# Reading a nanobody interface on TusB/DsrH, one step at a time

The surface covered by this binder is a mixed one. It runs along a helical stretch with oily and polar side chains, crosses a short loop, and ends on a strand near the target's C-terminus. The target is the sulfur relay protein TusB/DsrH from Acinetobacter, and the sequence shown may be one domain of it. The binder is a nanobody, whose three variable loops (CDR1, CDR2 and CDR3) do most of the contacting.

Target sequence: MENQIYLIQSDYLKTQIHLSSLSQIADKTDPIILMGEAALHYNSSSLHIFENVYVLQADKLLVNMEMLPSNLKFIDYQQFAKIILQSKHCIRLN

Starting binder sequence: QVQLVETGGGLVQAGGSLRLSCVASGGGHLIIATGWFRQAPGKERDFVAGIFLMIHVTYYQDSVKGRFTISRDNAKNTVYLQMNSLKPEDTAVYYCKAMFLSRPNGDRWDDVWGRGTLVTVSS

Predicted starting complex, target first:
Amino acid sequence: MENQIYLIQSDYLKTQIHLSSLSQIADKTDPIILMGEAALHYNSSSLHIFENVYVLQADKLLVNMEMLPSNLKFIDYQQFAKIILQSKHCIRLN
Amino acid sequence: QVQLVETGGGLVQAGGSLRLSCVASGGGHLIIATGWFRQAPGKERDFVAGIFLMIHVTYYQDSVKGRFTISRDNAKNTVYLQMNSLKPEDTAVYYCKAMFLSRPNGDRWDDVWGRGTLVTVSS
Repeated sequence: MENQIYLIQSDYLKTQIHLSSLSQIADKTDPIILMGEAALHYNSSSLHIFENVYVLQADKLLVNMEMLPSNLKFIDYQQFAKIILQSKHCIRLN
Repeated sequence: QVQLVETGGGLVQAGGSLRLSCVASGGGHLIIATGWFRQAPGKERDFVAGIFLMIHVTYYQDSVKGRFTISRDNAKNTVYLQMNSLKPEDTAVYYCKAMFLSRPNGDRWDDVWGRGTLVTVSS
């Protein structure tokens, strides 16, 4: 099965803009990967419709574990490589 | 356009070894990641192993860990899959896939597939 993946690598403020756009352009089954400062938006209402939201283990300290959304999963770099290589397209929002 | 060609498939006895090669051509595009997939008759295509070239991160399906090794030769634009201790269940057509930068600014990565190479492991 082939899908489109979104990598969000922007700073905190720009990420807010990207997430607003995602709800209008992405399919709910498209994986969303938040990297670096973008992970601070893990609890954004714009992400609630997506089935799979990923944060790297290396960025785990940016996430409040007490209110973790049910659609959010932590991945290591090996799982990241698998996700990317299983996709048809990857769109990087920077 | 990036093109991938697989070689190294064939018939081998169980317990044997094969080395698959995936040669990339079509200059002007940066390859981000390369992976091997396999498809047995009547089955869906399975991800076997992958390598992220810039950070040298590898992934292996659980059933091949310890038996298969993915590696790259930068000078030859070639990614290898060394397959040891082969089992009949490894019989499949093996496909190479790459993700490459399709735009100069680096904000879009697209896939490309090879034609596949048949690996048959006899019991």

Every structure and every outcome here is computed, not measured, so each statement about binding is a prediction. Residues are numbered sequentially along each chain shown, which for the nanobody may differ from standard antibody numbering.

In the starting model, the binder's Ala33 (CDR1), Phe47 (framework) and Phe52 (CDR2) lie against the oily part of the target's helix, around Phe80, Ile84 and Leu85. Tyr59 (CDR2) rests on the target's Gln78 and Lys82. CDR3 covers the loop and strand: Lys97 hydrogen-bonds to the backbone of Leu85 and Ser87, Arg108 and Asp110 to His89, and Asp111 pairs with Lys88. Trp109 packs on Leu7, Ile84 and Cys90.

At each step, mutations are made in the best design so far. They are kept only if the new design is predicted to be better.

## Step 1: p.Ile51Phe and p.Thr58Tyr

Suppose p.Ile51Phe and p.Thr58Tyr were introduced into the binder. What would happen to its binding?

Result: It would probably weaken, so neither mutation is kept. Both positions are in CDR2. Residue 51 only grazes the target's Leu85 and residue 58 only grazes Gln78, before and after the change, so the larger aromatic rings gain no real hold. Elsewhere, Ile55 picks up packing on Phe80, but the backbone of Gly106 loses its hydrogen bond to Arg92. That loss may explain the decline.

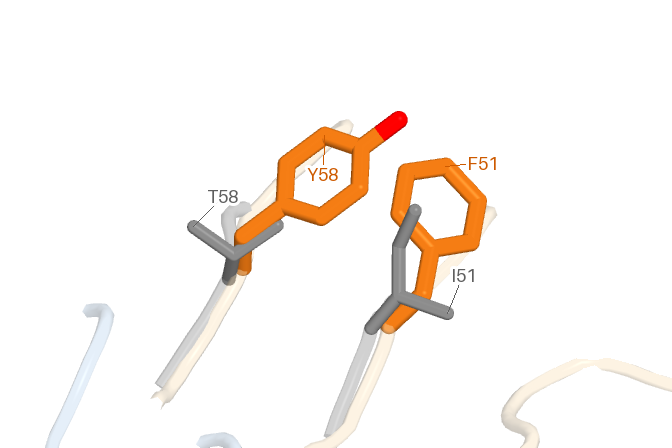
Close-up of p.Thr58Tyr and p.Ile51Phe, with the old side chain in gray, the new one in orange and the target's residues in blue; no target residue is close enough to be drawn. Throughout, dashed lines are the polar contacts of just the one model drawn; the discussion ignores those that don't recur across predictions.

## Step 2: p.Trp109Leu and p.Asp110Ser

I'm tempted to drop p.Trp109Leu plus p.Asp110Ser from the panel. Would that mean missing a better binder?

Result: No, drop the pair; binding is predicted to decline sharply. Both residues are in CDR3. Trp109 packs on the target's Leu7, Ile84 and Cys90 and shares a backbone hydrogen bond with Cys90, while Asp110 hydrogen-bonds to His89. With the mutations, the model no longer places either residue dependably. A likely reason is that leucine offers less surface than tryptophan and serine lacks aspartate's charge, but the two effects can't be separated.

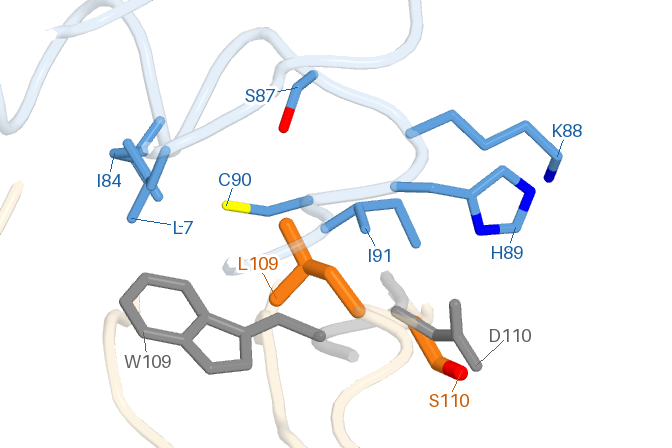
Close-up of p.Trp109Leu and p.Asp110Ser, the variant laid onto the earlier design's pose, with target residues including Leu7, Ile84, His89 and Cys90.

## Step 3: p.Val57Ala and p.Ser102Val

After p.Val57Ala and p.Ser102Val, how well does this binder bind?

Result: Probably better than before, so both mutations are carried forward in the new best design so far. In CDR2, Val57 packs on the target's Tyr77 and Gln78; the smaller Ala57 keeps only Tyr77. In CDR3, residue 102 has no lasting contact with the target either way. The visible gain is nearby, where the backbone of Asn105 now hydrogen-bonds to Arg92. That may help, though nothing shows which mutation brings it about.

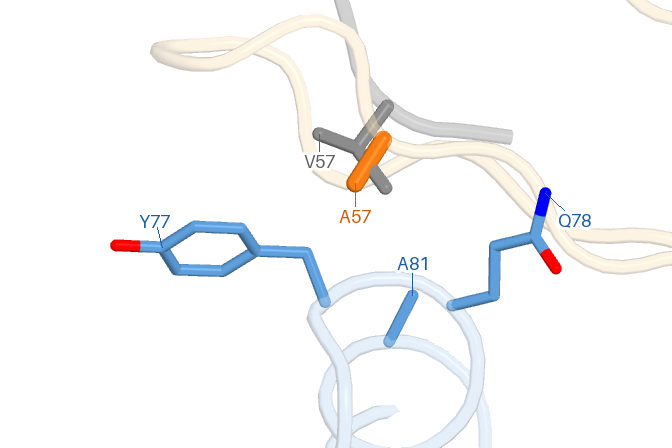
Close-up of p.Val57Ala, with the target's Tyr77, Gln78 and Ala81.

## Step 4: p.Ile32Leu and p.Arg103Pro

Does combining p.Ile32Leu with p.Arg103Pro sacrifice binding strength?

Result: Yes, a large loss of strength is predicted, and both mutations are discarded. Neither residue 32 (CDR1) nor residue 103 (CDR3) has a lasting contact with the target, before or after. The change shows up elsewhere in CDR3. Asp107 gains packing and a salt bridge with the target's Arg92, but the backbone hydrogen bonds from Asn105 and Gly106 to that same arginine vanish. Rigid proline may disturb the loop, though this pair alone can't prove it.

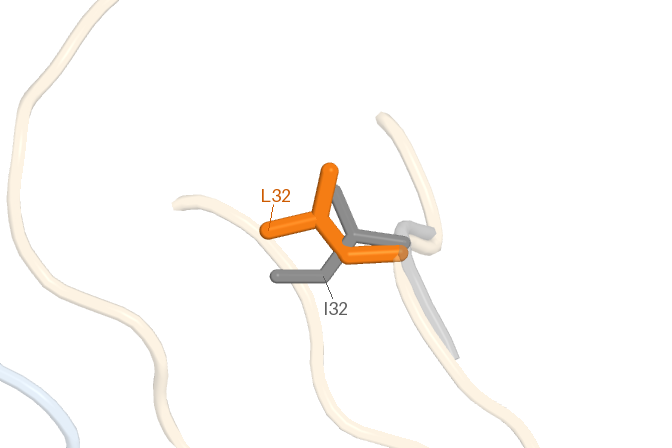
Close-up of p.Ile32Leu; no target residue is close enough to be drawn.

## Step 5: p.Phe52Leu and p.Ile55Thr

Is the pair p.Phe52Leu and p.Ile55Thr expected to increase the affinity of the binder for the target?

Result: Yes, an increase is expected, and both mutations join the best design so far. They sit in CDR2, over the helix. Phe52 packs on the target's Phe80 and Ile84, whereas Leu52 packs on Tyr77, Phe80 and Ala81. Ile55 packs on Tyr77, and Thr55 merely brushes it. Leucine is still oily, which suits this patch, and its wider set of neighbors may make up for the contact lost at 55.

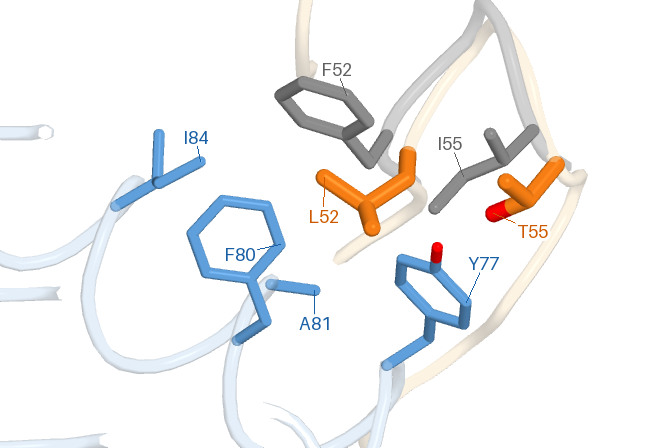
Close-up of p.Phe52Leu and p.Ile55Thr, with the target's Tyr77, Phe80, Ala81 and Ile84.

## Step 6: p.Ala33Ile and p.Tyr59Ser

Suppose p.Ala33Ile and p.Tyr59Ser were introduced into the binder. What would happen to its binding?

Result: It would probably weaken a great deal, so the design stays as it was. In CDR1, Ala33 packs on the target's Leu85, and the larger Ile33 adds Ala81 and Ile84. In CDR2, Tyr59 packs on Gln78 and Lys82 and hydrogen-bonds to Lys82; Ser59 holds only Gln78, by packing and a hydrogen bond to its backbone. The small serine can't replace tyrosine's reach to Lys82, which may outweigh the extra oily contact at 33.

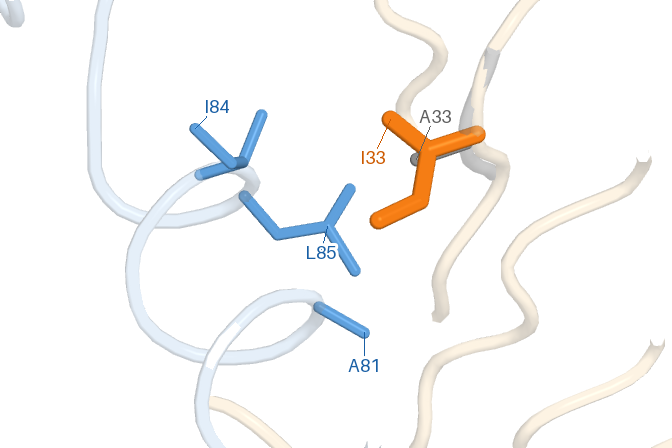
Close-up of p.Ala33Ile, with the target's Ala81, Ile84 and Leu85.

## Step 7: p.Asp107Glu and p.Asp110Trp

I'm tempted to drop p.Asp107Glu with p.Asp110Trp from the panel. Would that mean missing a better binder?

Result: No, leave it out; a steep fall in binding is predicted. In CDR3, Asp107 forms a salt bridge with the target's Arg92, packs on it and shares a backbone hydrogen bond with it. Asp110 hydrogen-bonds to His89. Neither replacement is placed with any confidence. Glu107 keeps the negative charge, but Trp110 replaces a small acid with a bulky, uncharged ring, which may cost the His89 contact. The pair doesn't show which change matters more.

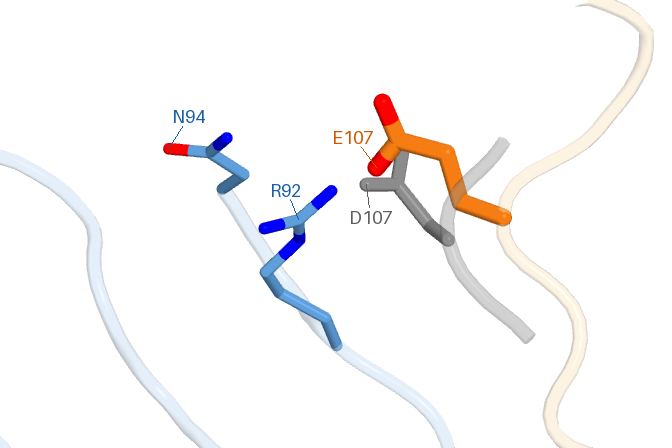
Close-up of p.Asp107Glu, the variant laid onto the earlier design's pose, with the target's Arg92 and Asn94.

## Step 8: p.Tyr59Met and p.Gly106Asp

After p.Tyr59Met and p.Gly106Asp, how well does this binder bind?

Result: Probably far less well than before, and neither mutation is kept. Met59 still packs on the target's Gln78 and Lys82, as Tyr59 does, but the hydrogen bond to Lys82 is gone, as expected for a side chain without a hydroxyl. In CDR3, Gly106 offers its backbone to Arg92 in a hydrogen bond, while Asp106 only skims that residue. Either loss could contribute.

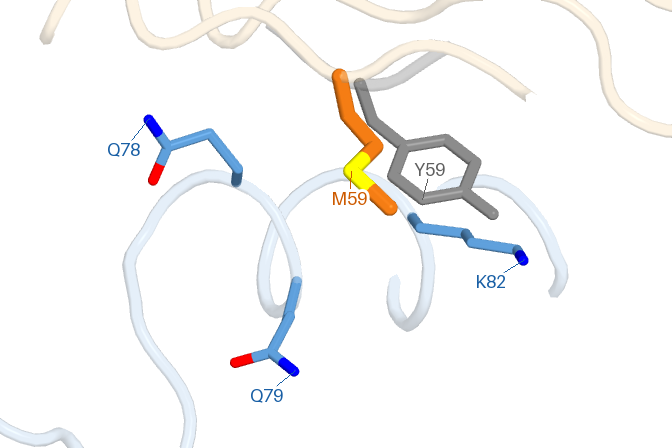
Close-up of p.Tyr59Met, with the target's Gln78, Gln79 and Lys82.

## Step 9: p.Thr34Val and p.Gly106Ala

Does p.Thr34Val together with p.Gly106Ala sacrifice binding strength?

Result: Yes, some strength is predicted to be lost, and the best design so far is unchanged. Residue 34, in CDR1, makes only a marginal contact with the target's Leu85 as either threonine or valine. At 106, the backbone hydrogen bond to Arg92 disappears and alanine is left with a glancing touch. The likelier cause is therefore at 106, where even a small side chain may be unwelcome.

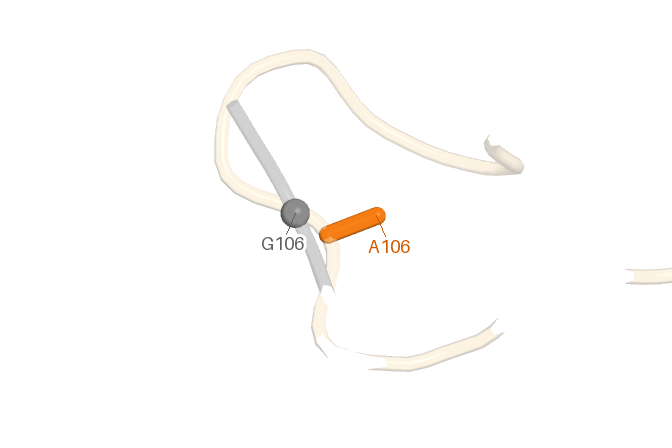
Close-up of p.Gly106Ala; no target residue is close enough to be drawn.

## Step 10: p.Ile51Met and p.Asp110Tyr

Is the combination of p.Ile51Met and p.Asp110Tyr expected to increase the affinity of the binder for the target?

Result: No; a large decrease is expected, and both mutations are set aside. Ile51 has only a slight contact with the target's Leu85, so it has little to lose. Asp110 has its hydrogen bond to His89. The model positions neither new residue reliably. Tyrosine is larger than aspartate and lacks its charge, which may be the main problem, though the pair isn't separated.

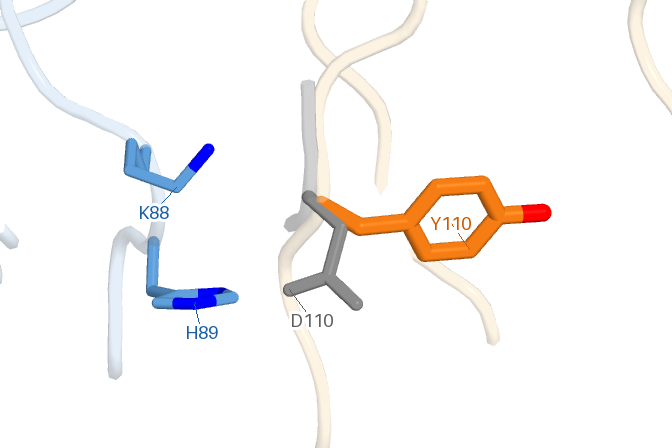
Close-up of p.Asp110Tyr, the variant laid onto the earlier design's pose, with the target's Lys88 and His89.

## Step 11: p.Tyr59Phe and p.Asp111Asn

Suppose p.Tyr59Phe and p.Asp111Asn were introduced into the binder. What would happen to its binding?

Result: It would probably weaken severely, so the mutations go no further. Tyr59 packs on the target's Gln78 and Lys82 and hydrogen-bonds to Lys82. Asp111, at the end of CDR3, packs on Lys88 and shares a backbone hydrogen bond with it. Neither replacement has a trustworthy position. Both are close in size to the originals, but phenylalanine lacks the hydroxyl and asparagine lacks the negative charge, so lost polarity beside two lysines is a plausible cause.

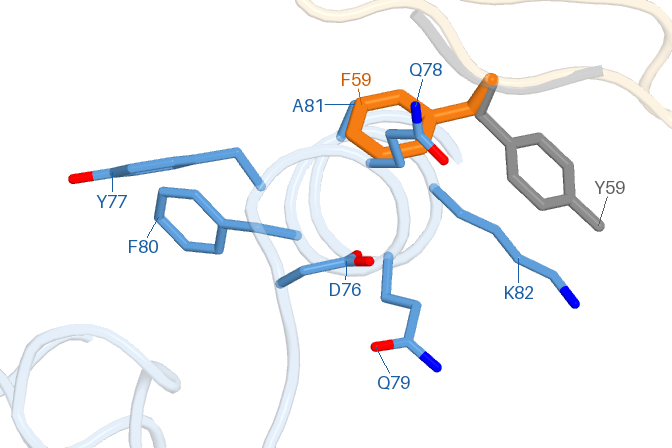
Close-up of p.Tyr59Phe, the variant laid onto the earlier design's pose, with target residues including Tyr77, Gln78 and Lys82.

## Step 12: p.Ala33Tyr and p.Gly35Trp

I'm tempted to drop p.Ala33Tyr plus p.Gly35Trp from the panel. Would that mean missing a better binder?

Result: No, it can go; binding is predicted to drop heavily. Both CDR1 residues are small and face the target's Leu85: Ala33 packs on it and Gly35 just meets it. The model finds no reliable place for the large aromatic replacements. Too much bulk in a tight spot is the simplest inference, without saying which ring does more harm.

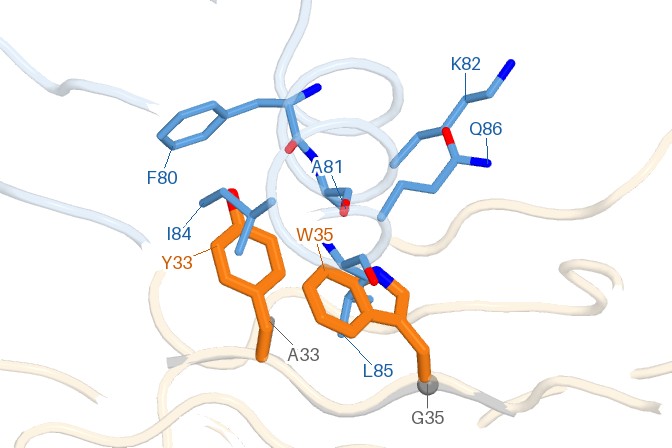
Close-up of p.Ala33Tyr and p.Gly35Trp, the variant laid onto the earlier design's pose, with target residues including Ala81, Ile84 and Leu85.

## Step 13: p.Gly35Asp and p.Asp110Glu

After p.Gly35Asp and p.Asp110Glu, how well does this binder bind?

Result: Probably much less well than before, and the best design so far stands. Gly35 lies at the edge of the target's oily Leu85, where a charged aspartate is a poor match. Asp110 hydrogen-bonds to His89, and glutamate keeps the charge on a longer side chain. Neither new residue is confidently placed, so the share of blame at each position remains open.

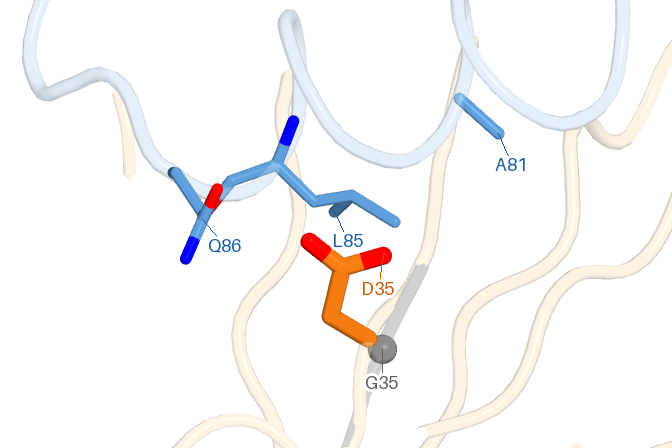
Close-up of p.Gly35Asp, the variant laid onto the earlier design's pose, with the target's Ala81, Leu85 and Gln86.

## Step 14: p.Leu52Tyr and p.Lys97Tyr

Does introducing p.Leu52Tyr and p.Lys97Tyr sacrifice binding strength?

Result: Yes, a loss of strength is predicted, and neither mutation is retained. The binder shifts on the target. Leu52 packs on Tyr77, Phe80 and Ala81; Tyr52 swaps Phe80 for Gln78. In CDR3, the Lys97 side chain hydrogen-bonds to the backbone of Leu85 and Ser87, while Tyr97 only packs on Leu85. Thr55 gains a hydrogen bond to Gln78, but Ala33, Phe47 and Ala57 each lose a packing contact. Losing lysine's polar hold may be part of the cost.

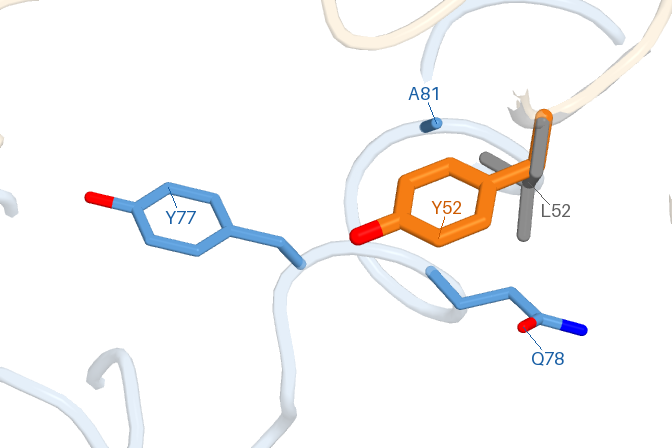
Close-up of p.Leu52Tyr, the old binder laid onto the new pose, with the target's Tyr77, Gln78 and Ala81.

## Step 15: p.Ile32Leu and p.Asp111Glu

Is pairing p.Ile32Leu with p.Asp111Glu expected to increase the affinity of the binder for the target?

Result: Yes, an increase is expected, and both mutations enter the new best design so far. Residue 32 packs on the target's Ile84 as isoleucine or leucine. Residue 111 packs on Lys88 and shares a backbone hydrogen bond with it as aspartate or glutamate. Both swaps preserve the character of the side chain, oily at 32 and acidic at 111, but the unchanged contacts don't explain the gain. Since p.Ile32Leu is tolerated here, p.Arg103Pro becomes the likelier culprit in Step 4, although the surrounding design differs.

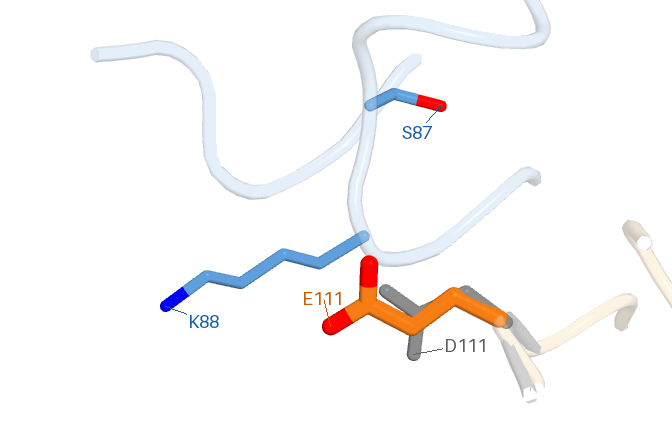
Close-up of p.Asp111Glu, with the target's Ser87 and Lys88.

## Step 16: p.Trp109Gln and p.Glu111Tyr

Suppose p.Trp109Gln and p.Glu111Tyr were introduced into the binder. What would happen to its binding?

Result: It would probably weaken drastically, and both mutations are rejected. Trp109 now packs on the target's Cys90 and Arg92 and shares a backbone hydrogen bond with Cys90. Glu111 packs on Lys88, with its own backbone hydrogen bond there. Neither replacement settles into a credible position. Glutamine lacks the broad aromatic surface and tyrosine lacks the acid's charge, and either lack may matter.

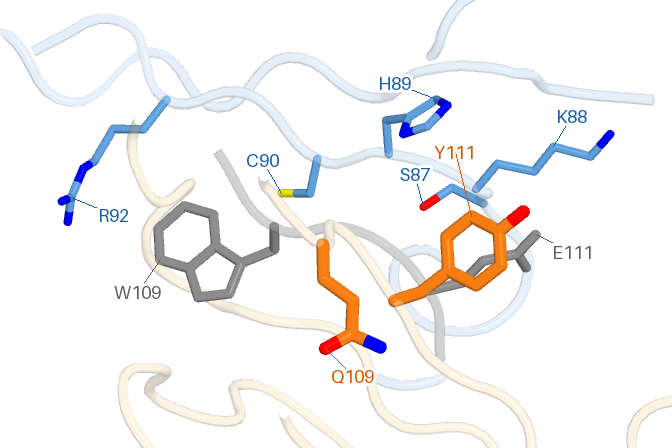
Close-up of p.Trp109Gln and p.Glu111Tyr, the variant laid onto the earlier design's pose, with target residues including Lys88, Cys90 and Arg92.

## Step 17: p.Leu32Asp and p.Arg108Lys

I'm tempted to drop p.Leu32Asp with p.Arg108Lys from the panel. Would that mean missing a better binder?

Result: No, drop it; binding is predicted to decline. Leu32 packs on the target's Ile84, and Asp32 has no lasting contact, as might be expected of a charged group beside an oily one. Arg108 hydrogen-bonds to His89, whereas Lys108 only grazes Cys90 and Ile91. Leu52 also loses Tyr77, and Tyr59 loses its hydrogen bond to Lys82. The two mutations can't be ranked by harm.

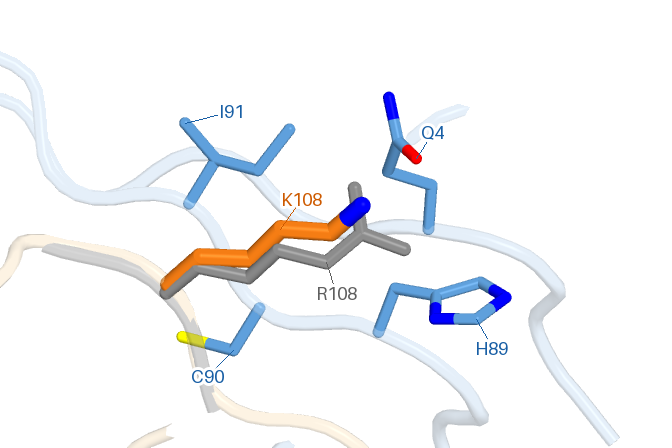
Close-up of p.Arg108Lys, with the target's Gln4, His89, Cys90 and Ile91.

## The final design

The overall best is the design from Step 15. It carries p.Ile32Leu, p.Phe52Leu, p.Ile55Thr, p.Val57Ala, p.Ser102Val and p.Asp111Glu, and it is predicted to bind far better than the starting binder.

Final binder sequence: QVQLVETGGGLVQAGGSLRLSCVASGGGHLILATGWFRQAPGKERDFVAGILLMTHATYYQDSVKGRFTISRDNAKNTVYLQMNSLKPEDTAVYYCKAMFLVRPNGDRWDEVWGRGTLVTVSS

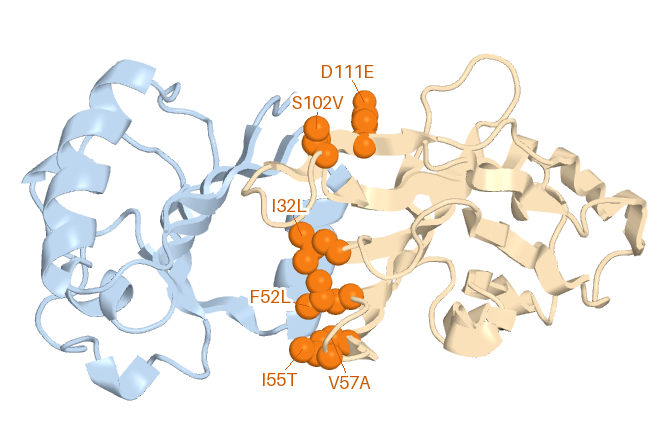
The whole final complex, with the target in pale blue, the binder in pale orange and the side chains that differ from the start shown as orange spheres.

## What this target wants from a binder

Against the oily helix face around Tyr77, Phe80, Ile84 and Leu85, the predictions favor modest, oily side chains: leucine at 32 and 52, and alanine at 33 and 57. Larger residues at 33 and anything tried at 35 come with large predicted losses, always alongside a second mutation. Charge at 32 or 35 also looks unwise.

Next to the target's Lys82, tyrosine at 59 is the safest choice. Serine, methionine and phenylalanine all accompany steep declines, and none keeps the full combination of ring and hydroxyl.

Over the loop and strand, the predictions favor leaving most of CDR3 alone. Lys97 reaches the backbone of Leu85 and Ser87, Gly106 and Asp107 hold Arg92, and Arg108 and Asp110 hold His89. Trp109 covers Cys90 and Arg92. At 106, both alanine and aspartate lose the backbone hydrogen bond. At 110, serine, tryptophan, tyrosine and even glutamate all appear in much weaker designs, so charge alone doesn't seem to be enough there. At 111, next to Lys88, an acid is favored: glutamate appears in the best design, while asparagine and tyrosine appear in poor ones.

Because every step changes two residues, these are leanings, not proofs. Testing the mutations singly would be the clearest way to sharpen them.